This notebook follows a 64-residue minibinder built against a LysM domain-containing protein from Nocardia; the target sequence may be a single domain of it. Everything here, structures and outcomes alike, was computed by a structure prediction model, and no experiment has tested any of it.

Target: MALRTAEQTFLPLISRIAKLRQYVDESGLAIQDAKAVGVTAEQLEDTLRGIARKTDVRYGDIPETVRATIAAPAEAGAAVPAPRARLALRTVEQTFLPLVSRFAKLRAYVDEAVLAVADAKAAGVDGEHLEDTLRSIARKNGTSYNDIPAAVRAAISDD
Starting binder: MSEKTRRKLIKAEIALNQHFAGNVQGKIEYLEKNEPGAELAIEIYREAYGFALAEIAELRELLQ

Structure prediction before any mutation:
């Protein structure tokens, strides 16, 4: 049985997102400085590799769109990947963390609801009383009963 | 816990992981269609999708 919370399961990805955010922010500034000064592509790459070490990001693991700035002449790599990567990463942070939080709440509901159904069946509890119990379990776990996905609801109720 | 209840719990957890994977896949498809240059976000969501699939595989083995 997997016993980690959903947040613990995704913690390595959450940590990677935070580190990549720092890398993108610092590298974006370095690219703008390089454009203003006119450094060589080799000089820019050395700087970006240094930023990767500083932010604890393995340079080879940086997505190609960010790294494309390095492979091009300094004038070509000045802006496009870093600003879009920064915006996309922030969007992921703002949508991914709530998604993981919702998943954790639903999992807590599933674990408790399956037991409640088993107990109700053993005791001969009618369906209306069982539904009241399931609605209470959803509320306790921070979810709305009506928002439980249909396939999950069916799996819990299946005989 | 009875074996019937344990199997029901595992099946419900599989259903939940399938729902999560579907949501993540939907976000990937949206980004691929509508957001040029979203490769970083797409990679992150693909990793989350992989975690959900791995969990489903582990849960299915517990049903054996």
């Amino acid at each position: 049985m997997a016993l980690r919370t959903a947040e613990q399961t995704f913690l390595p990805l959450i940590s990677r997102i935070a580190k990549l955010r720092q890398y993108v922010d610092e590298s974006g500034l370095a690219i703008q400085d390089a454009k203003a000064v006119g450094v060589t592509a080799e000089q820019l790459e050395d700087t970006l590799r240094g930023i990767a070490r500083k932010t604890d990001v393995r340079y080879g693991d940086i997505p190609e769109t960010v790294r494309a700035t390095i492979a091009a002449p300094a004038e070509a790599g000045a802006a496009v990947p870093a600003p879009r990567a920064r915006l996309a990463l922030r969007t992921v942070e703002q949508t991914f963390l709530p998604l993981v939080s919702r998943f954790a709440k639903l999992r807590a509901y599933v674990d408790e609801a399956v037991l409640a159904v088993a107990d109700a069946k053993a005791a001969g509890v009618d369906g209306e009383h069982l539904e009241d119990t399931l609605r209470s379990i959803a509320r306790k776990n921070g979810t709305s009963y009506n928002d439980i996905p249909a396939a999950v609801r069916a799996a819990i109720s299946d005989d | 816990m009875s074996e019937k209840t344990r199997r029901k719990l595992i099946k419900a957890e599989i259903a939940l992981n399938q729902h999560f994977a579907g949501n993540v896949q939907g976000k990937i498809e949206y980004l691929e269609k509508n957001e040029p240059g979203a490769e970083l976000a797409i990679e992150i969501y693909r990793e989350a999708y992989g975690f959900a699939l791995a969990e489903i595989a582990e849960l299915r083995e517990l049903l054996q």

The starting design laid two helices across a mostly helical face of the target. On the first helix, the binder's Leu16 sat among the target's Phe103, Leu106, Arg107 and Val152, while Phe20 reached the target's Phe10, Leu99 and Phe103. Leu9 lay against Met1, Asp111 and Val114 of the target. On the second helix, binder residues Leu40, Ile44, Ala48 and Phe51 covered more nonpolar surface, and Glu43 and Glu47 both formed salt bridges with the target's Arg16. One spot looked awkward: the binder's Glu13 sat near the target's Asp111, negative beside negative. In each round, one or two edits were made to the running best, which changed only when a variant outranked it.

The first round's edit was M1V, at the loop end of the binder. Met1 made only slight contact with the target's Leu115.

The edit was predicted to be harmless, with no real change, and the running best stayed as it was. Val1 kept the same slight contact, so one small nonpolar side chain probably did the work of another.

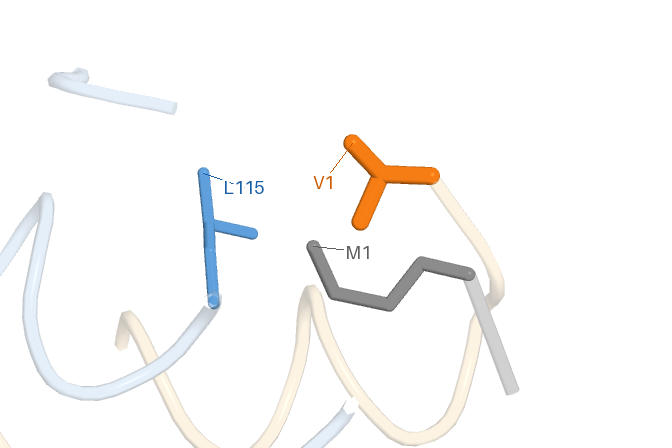
Close-up of M1V, with the old side chain in gray, the new one in orange and the target's Leu115 in blue. Dashes in these pictures mark polar contacts in a single prediction; the text counts only contacts that most of the models share.

The next round tried Q18E on the first helix. Gln18 had no steady contact with the target.

Predicted affinity held level, and the starting design remained the running best. Glu18 found no steady partner either. The added negative charge probably mattered little because this position does not engage the target.

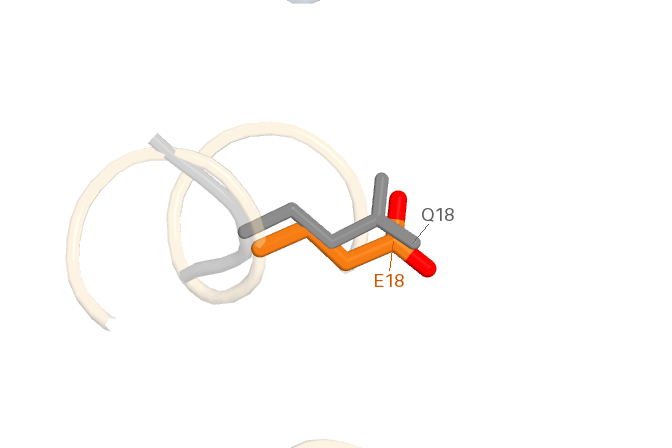
Close-up of Q18E, where no target residue is close enough to be drawn.

Two first-helix edits then went in together, T5I + F20W. Thr5 packed against the target's Ala118, and Phe20 sat among Phe10, Leu99 and Phe103.

The pair underperformed in silico and was dropped. Ile5 still met Ala118, while Trp20 kept its old neighbors, added Phe96 and hydrogen-bonded to the backbone of Leu99. The contacts do not explain the fall, and the round cannot say which edit was responsible.

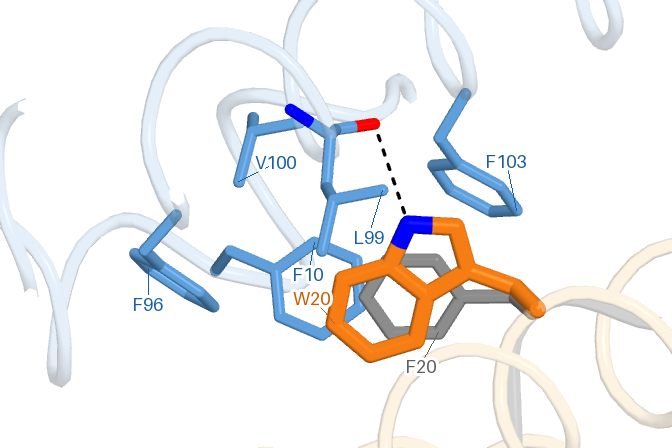
Close-up of F20W, with the target's Phe10, Phe96, Leu99, Val100 and Phe103.

Another pair followed, K8H + E13Y. Lys8 packed on the target's Val114 and hydrogen-bonded to the backbone of Asp158. Glu13 was the residue facing Asp111 with like charge.

Predicted affinity rose, and the double variant became the running best. His8 hydrogen-bonded to the backbone of both Ala155 and Asp158, and Tyr13 packed on Leu3, Arg107 and Val110 while hydrogen-bonding to Asp111. Removing the clash of negative charges may have helped, but the two edits were never separated.

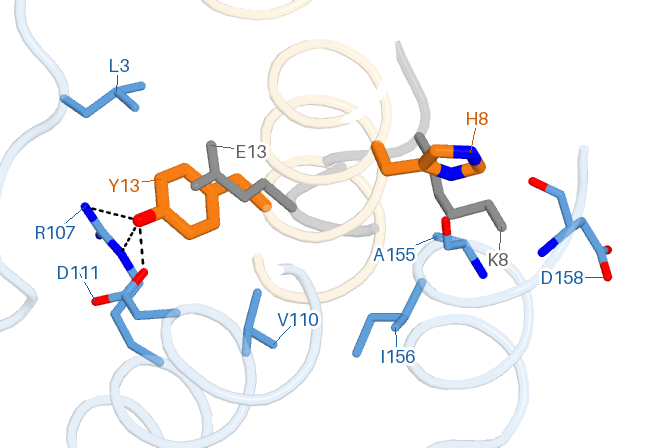
Close-up of K8H and E13Y, with the target's Leu3, Arg107, Val110, Asp111, Ala155, Ile156 and Asp158.

On that new background came K11I + A48Y. Lys11 only grazed the target's Ala155, and Ala48, on the second helix, packed on Phe96.

This combination was predicted to be harmful, and it was not kept. Ile11 packed more firmly on Ala155, and Tyr48 reached Leu13 and Ile17 as well as Phe96, though the binder's Glu47 lost its packing on Leu13. More contact had not brought a better prediction. The contacts do not settle why, or which edit was to blame.

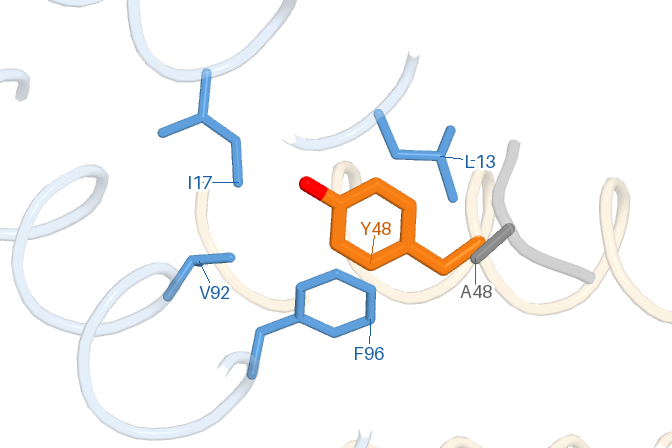
Close-up of A48Y, with the target's Leu13, Ile17, Val92 and Phe96.

L40F was a single edit on the second helix, where Leu40 packed on the target's Pro63 and Leu89.

Its predicted affinity was neither higher nor lower to any meaningful degree, so the running best stood. Phe40 also touched Leu20 and Val92, but the binder's Glu55 lost its packing on Thr9. Both side chains are nonpolar, which probably suits this surface equally well.

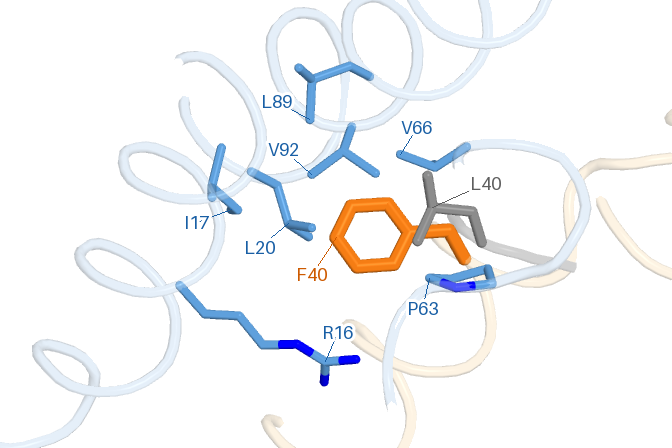
Close-up of L40F, with the target's Arg16, Ile17, Leu20, Pro63, Val66, Leu89 and Val92.

L9G took the first helix's Leu9 down to a bare glycine. In the running best, Leu9 packed on the target's Leu3, Val110 and Val114.

Predicted affinity fell, and Leu9 was retained. Gly9 only brushed Val110 and Val114, and nearby the binder's Lys4 lost a salt bridge with Asp159. The likeliest reason is the loss of a nonpolar side chain from a nonpolar pocket.

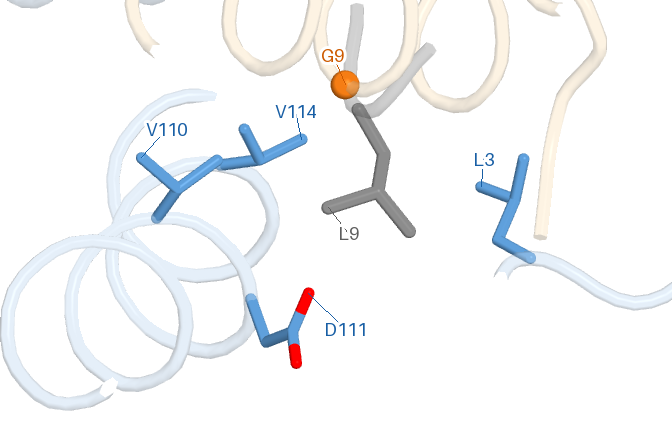
Close-up of L9G, with the target's Leu3, Val110, Asp111 and Val114.

Position 13 came up again with Y13R. Tyr13 was packing on the target's Leu3, Arg107 and Val110 and hydrogen-bonding to Asp111.

The edit outperformed the running best in silico and took its place. Arg13 formed a salt bridge with Asp111 and a hydrogen bond to the backbone of Arg4, and still packed on Leu3 and Arg107. It gave up Val110, which the binder's Leu16 now touched. A positive charge facing Asp111 probably outweighed having Arg107, also positive, close by.

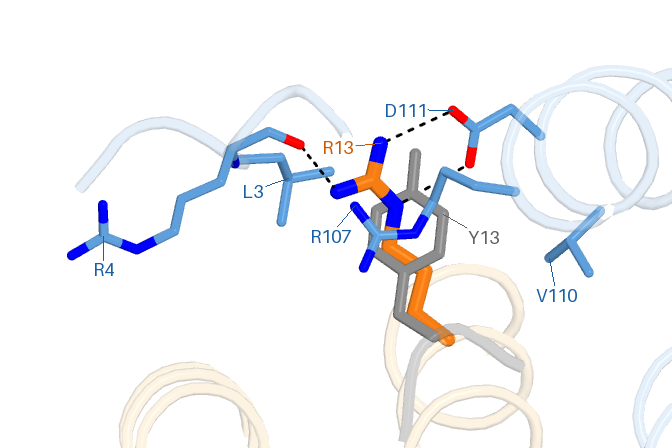
Close-up of Y13R, with the target's Leu3, Arg4, Arg107, Val110 and Asp111.

E39M addressed the start of the second helix, where Glu39 made light contact with the target's Thr65.

It came out level with the running best, which was left unchanged. Met39 touched Thr65 just as lightly. With so little contact on either side of the swap, the side chain probably had little influence.

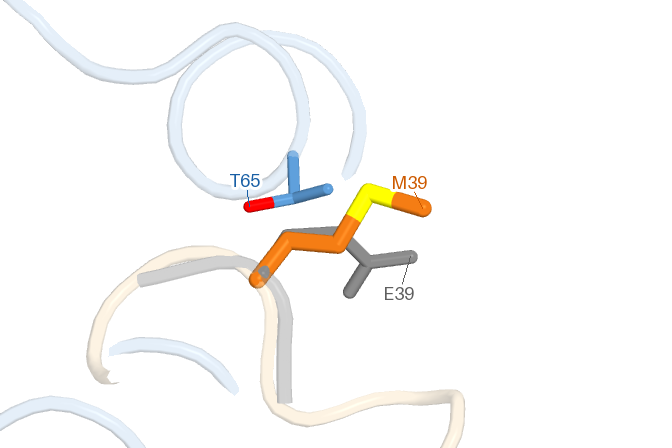
Close-up of E39M, with the target's Thr65.

L16Q put a polar side chain at the middle of the first helix. Leu16 packed on the target's Phe103, Leu106, Arg107, Val110 and Val152.

The variant underperformed by a wide margin in silico, and Leu16 stayed. The model could not place the complex with confidence, so there are no new contacts to trust. A polar amide among mostly nonpolar neighbors is the probable cause.

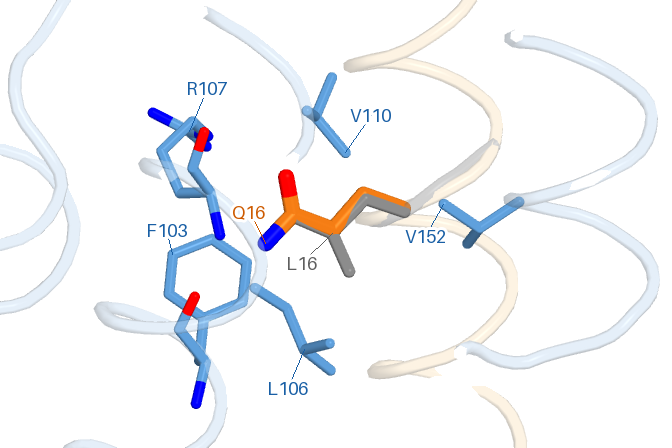
Close-up of L16Q laid onto the earlier design's pose, with the target's Phe103, Leu106, Arg107, Val110 and Val152.

The following round combined L9E + N23F. Leu9 packed on the target's Leu3, Val110, Asp111 and Val114, while Asn23 made faint contact with Arg102.

Predicted affinity fell sharply, and neither edit was carried forward. Phe23 did pack on Leu99. Glu9 kept Leu3 and Val114 but lost Val110 and brought a negative charge close to Asp111. That repulsion may account for some of the loss, though the pair was not split.

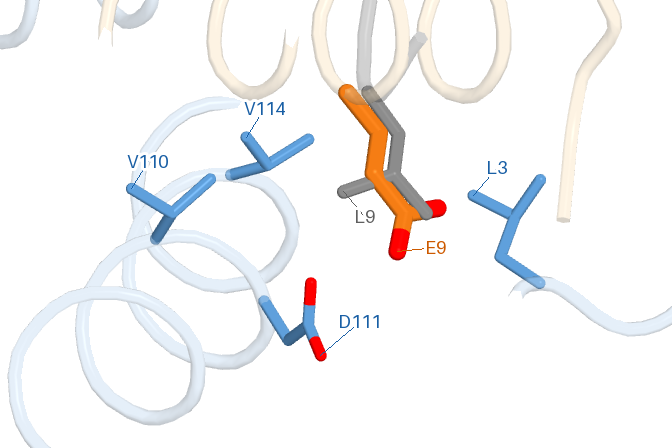
Close-up of L9E, with the target's Leu3, Val110, Asp111 and Val114.

L62F, near the end of the second helix, replaced a leucine that packed on the target's Met1.

This swap was predicted to be harmless, giving no reason to replace the running best. Phe62 held on to Met1 and added Leu3, while the binder's His8 lost its packing on Asp158. One nonpolar side chain again seems to have substituted for another.

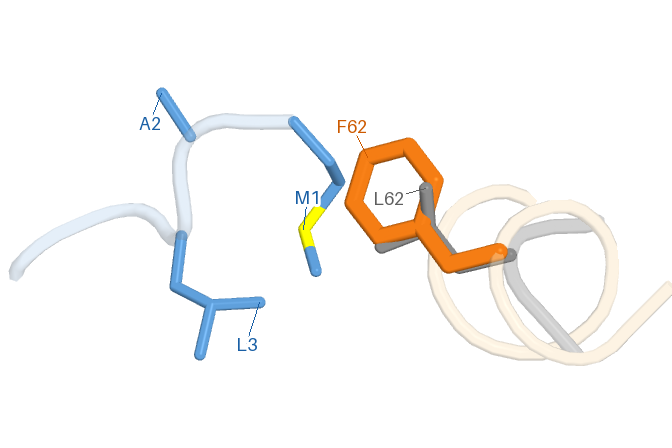
Close-up of L62F, with the target's Met1, Ala2 and Leu3.

E39S returned to the residue that lay lightly against the target's Thr65.

Predicted affinity was essentially unchanged, so Glu39 remained. Ser39 made no steady contact with the target at all. Like the methionine before it, it suggests that this position adds little.

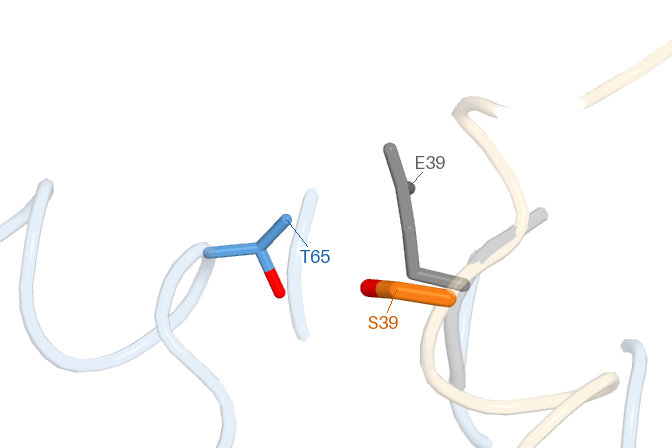
Close-up of E39S, with the target's Thr65.

V24F enlarged a first-helix side chain. Val24 made only slight contact with the target's Leu99.

Predicted affinity rose, and the variant became the running best. Phe24 packed on Phe10, Phe96 and Leu99, while the binder's Phe20 shifted from Phe10 toward Arg102 and Leu106. The probable gain is a large aromatic side chain covering nonpolar surface that valine had left mostly untouched.

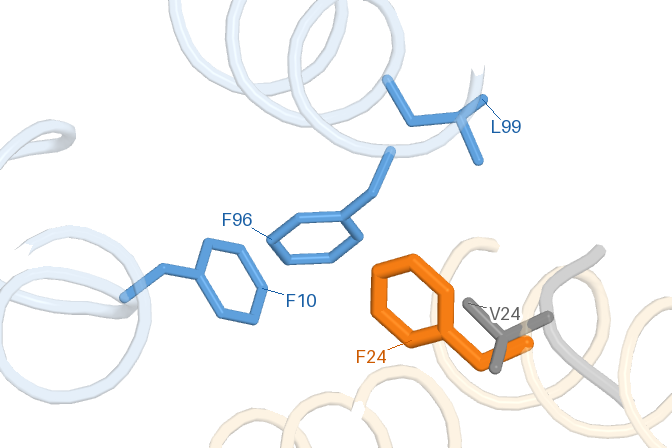
Close-up of V24F, with the target's Phe10, Phe96 and Leu99.

A12S made a small change on the first helix. Ala12 lightly touched the target's Val110, Val114, Ala155 and Ile156.

The result was a tie, and the running best kept its alanine. Ser12 touched the same four residues just as lightly. The two side chains are close in size, which probably explains the small effect.

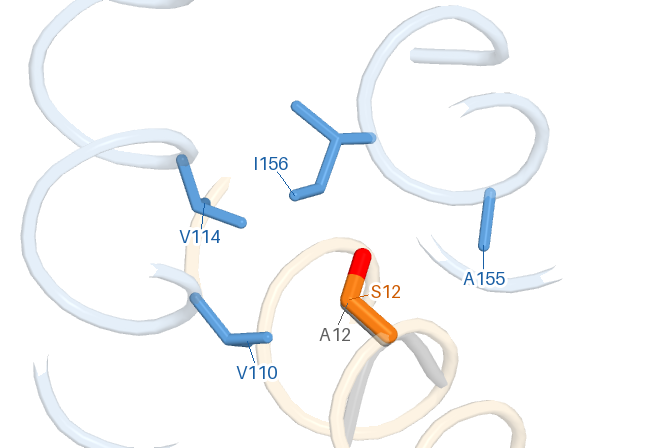
Close-up of A12S, with the target's Val110, Val114, Ala155 and Ile156.

R13Y put tyrosine back at position 13, now with Phe24 present. Arg13 had its salt bridge with the target's Asp111, its hydrogen bond to the backbone of Arg4, and packing on Leu3 and Arg107.

The reversal underperformed in silico, and Arg13 stayed. Tyr13 packed on Leu3, Arg107, Val110 and Asp111 and hydrogen-bonded to Arg107 and Asp111. What it lacked was the positive charge opposite Asp111, the likely reason for the drop.

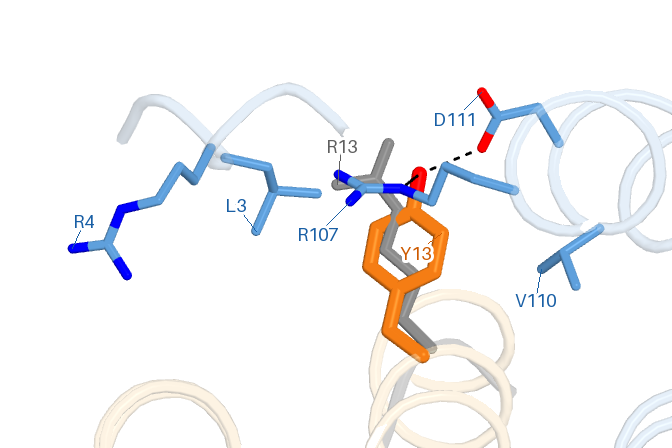
Close-up of R13Y, with the target's Leu3, Arg4, Arg107, Val110 and Asp111.

R13N tested a shorter, uncharged polar side chain in place of the same arginine, with its links to the target's Asp111, Arg4, Leu3 and Arg107.

Predicted affinity was lower, and the edit was not kept. Asn13 hydrogen-bonded to Arg107 and Asp111 but lost its packing on Leu3 and the bond to the backbone of Arg4. As with tyrosine, hydrogen bonding to Asp111 apparently did not make up for the missing charge.

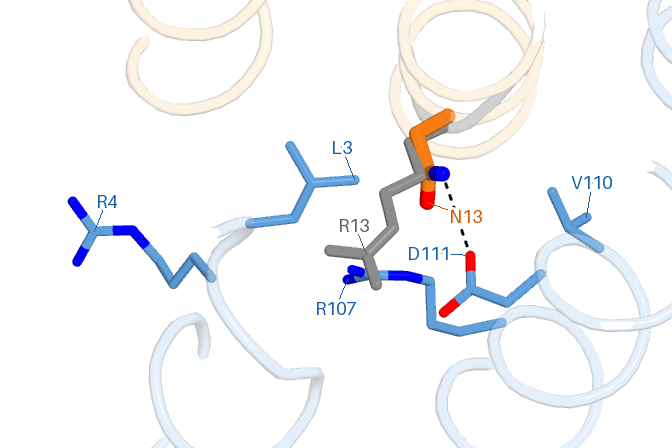
Close-up of R13N, with the target's Leu3, Arg4, Arg107, Val110 and Asp111.

The last running best was therefore the overall best: the starting design carrying K8H, V24F and arginine in place of Glu13. It is predicted to bind far better than the start.

Final binder: MSEKTRRHLIKARIALNQHFAGNFQGKIEYLEKNEPGAELAIEIYREAYGFALAEIAELRELLQ

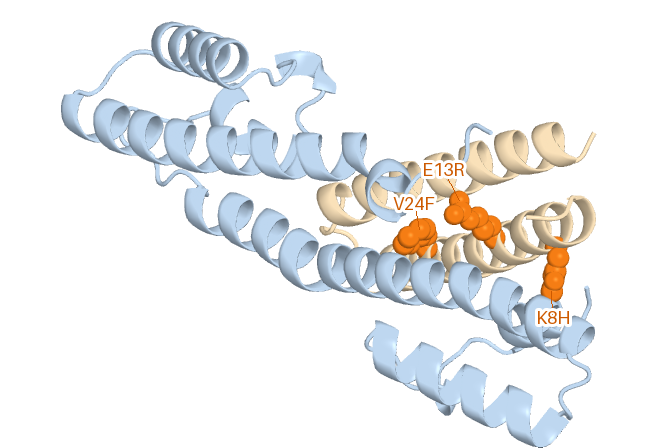
The whole final complex, with the target in pale blue, the binder in pale orange, and the side chains that differ from the start as orange spheres.

The predictions favor a binder that covers this target's nonpolar helical face and answers its charges at the edge. On the first helix, Leu16 is the clearest anchor: it sits among Phe103, Leu106, Val110 and Val152, and a polar glutamine there was strongly disfavored. Position 9 also wants a nonpolar side chain, since glycine alone was costly. Glutamate there did badly too, though only alongside N23F. Position 24 rewards a large aromatic that can cover Phe10, Phe96 and Leu99.

Position 13 wants a positive charge facing the target's Asp111. Arginine beat tyrosine on two backgrounds and beat asparagine on one. The original glutamate, with its like charge, was replaced only together with Lys8, so its own cost, and the value of His8, remain uncertain.

On the second helix, Leu40, Ile44, Ala48 and Phe51 supply nonpolar contact, and phenylalanine served as well as leucine at position 40. Glu43 and Glu47 pair with the target's Arg16, a sensible match of charges that no round tested. Larger aromatics at positions 20 and 48 are best treated with caution: both appeared in losing pairs, despite making more contacts. Positions 1, 12, 18, 39 and 62 tolerated the edits tried, so they seem better places to adjust other properties than to seek affinity. The main things to avoid are polar side chains in the nonpolar center, lost side-chain bulk at position 9, and negative charge beside Asp111.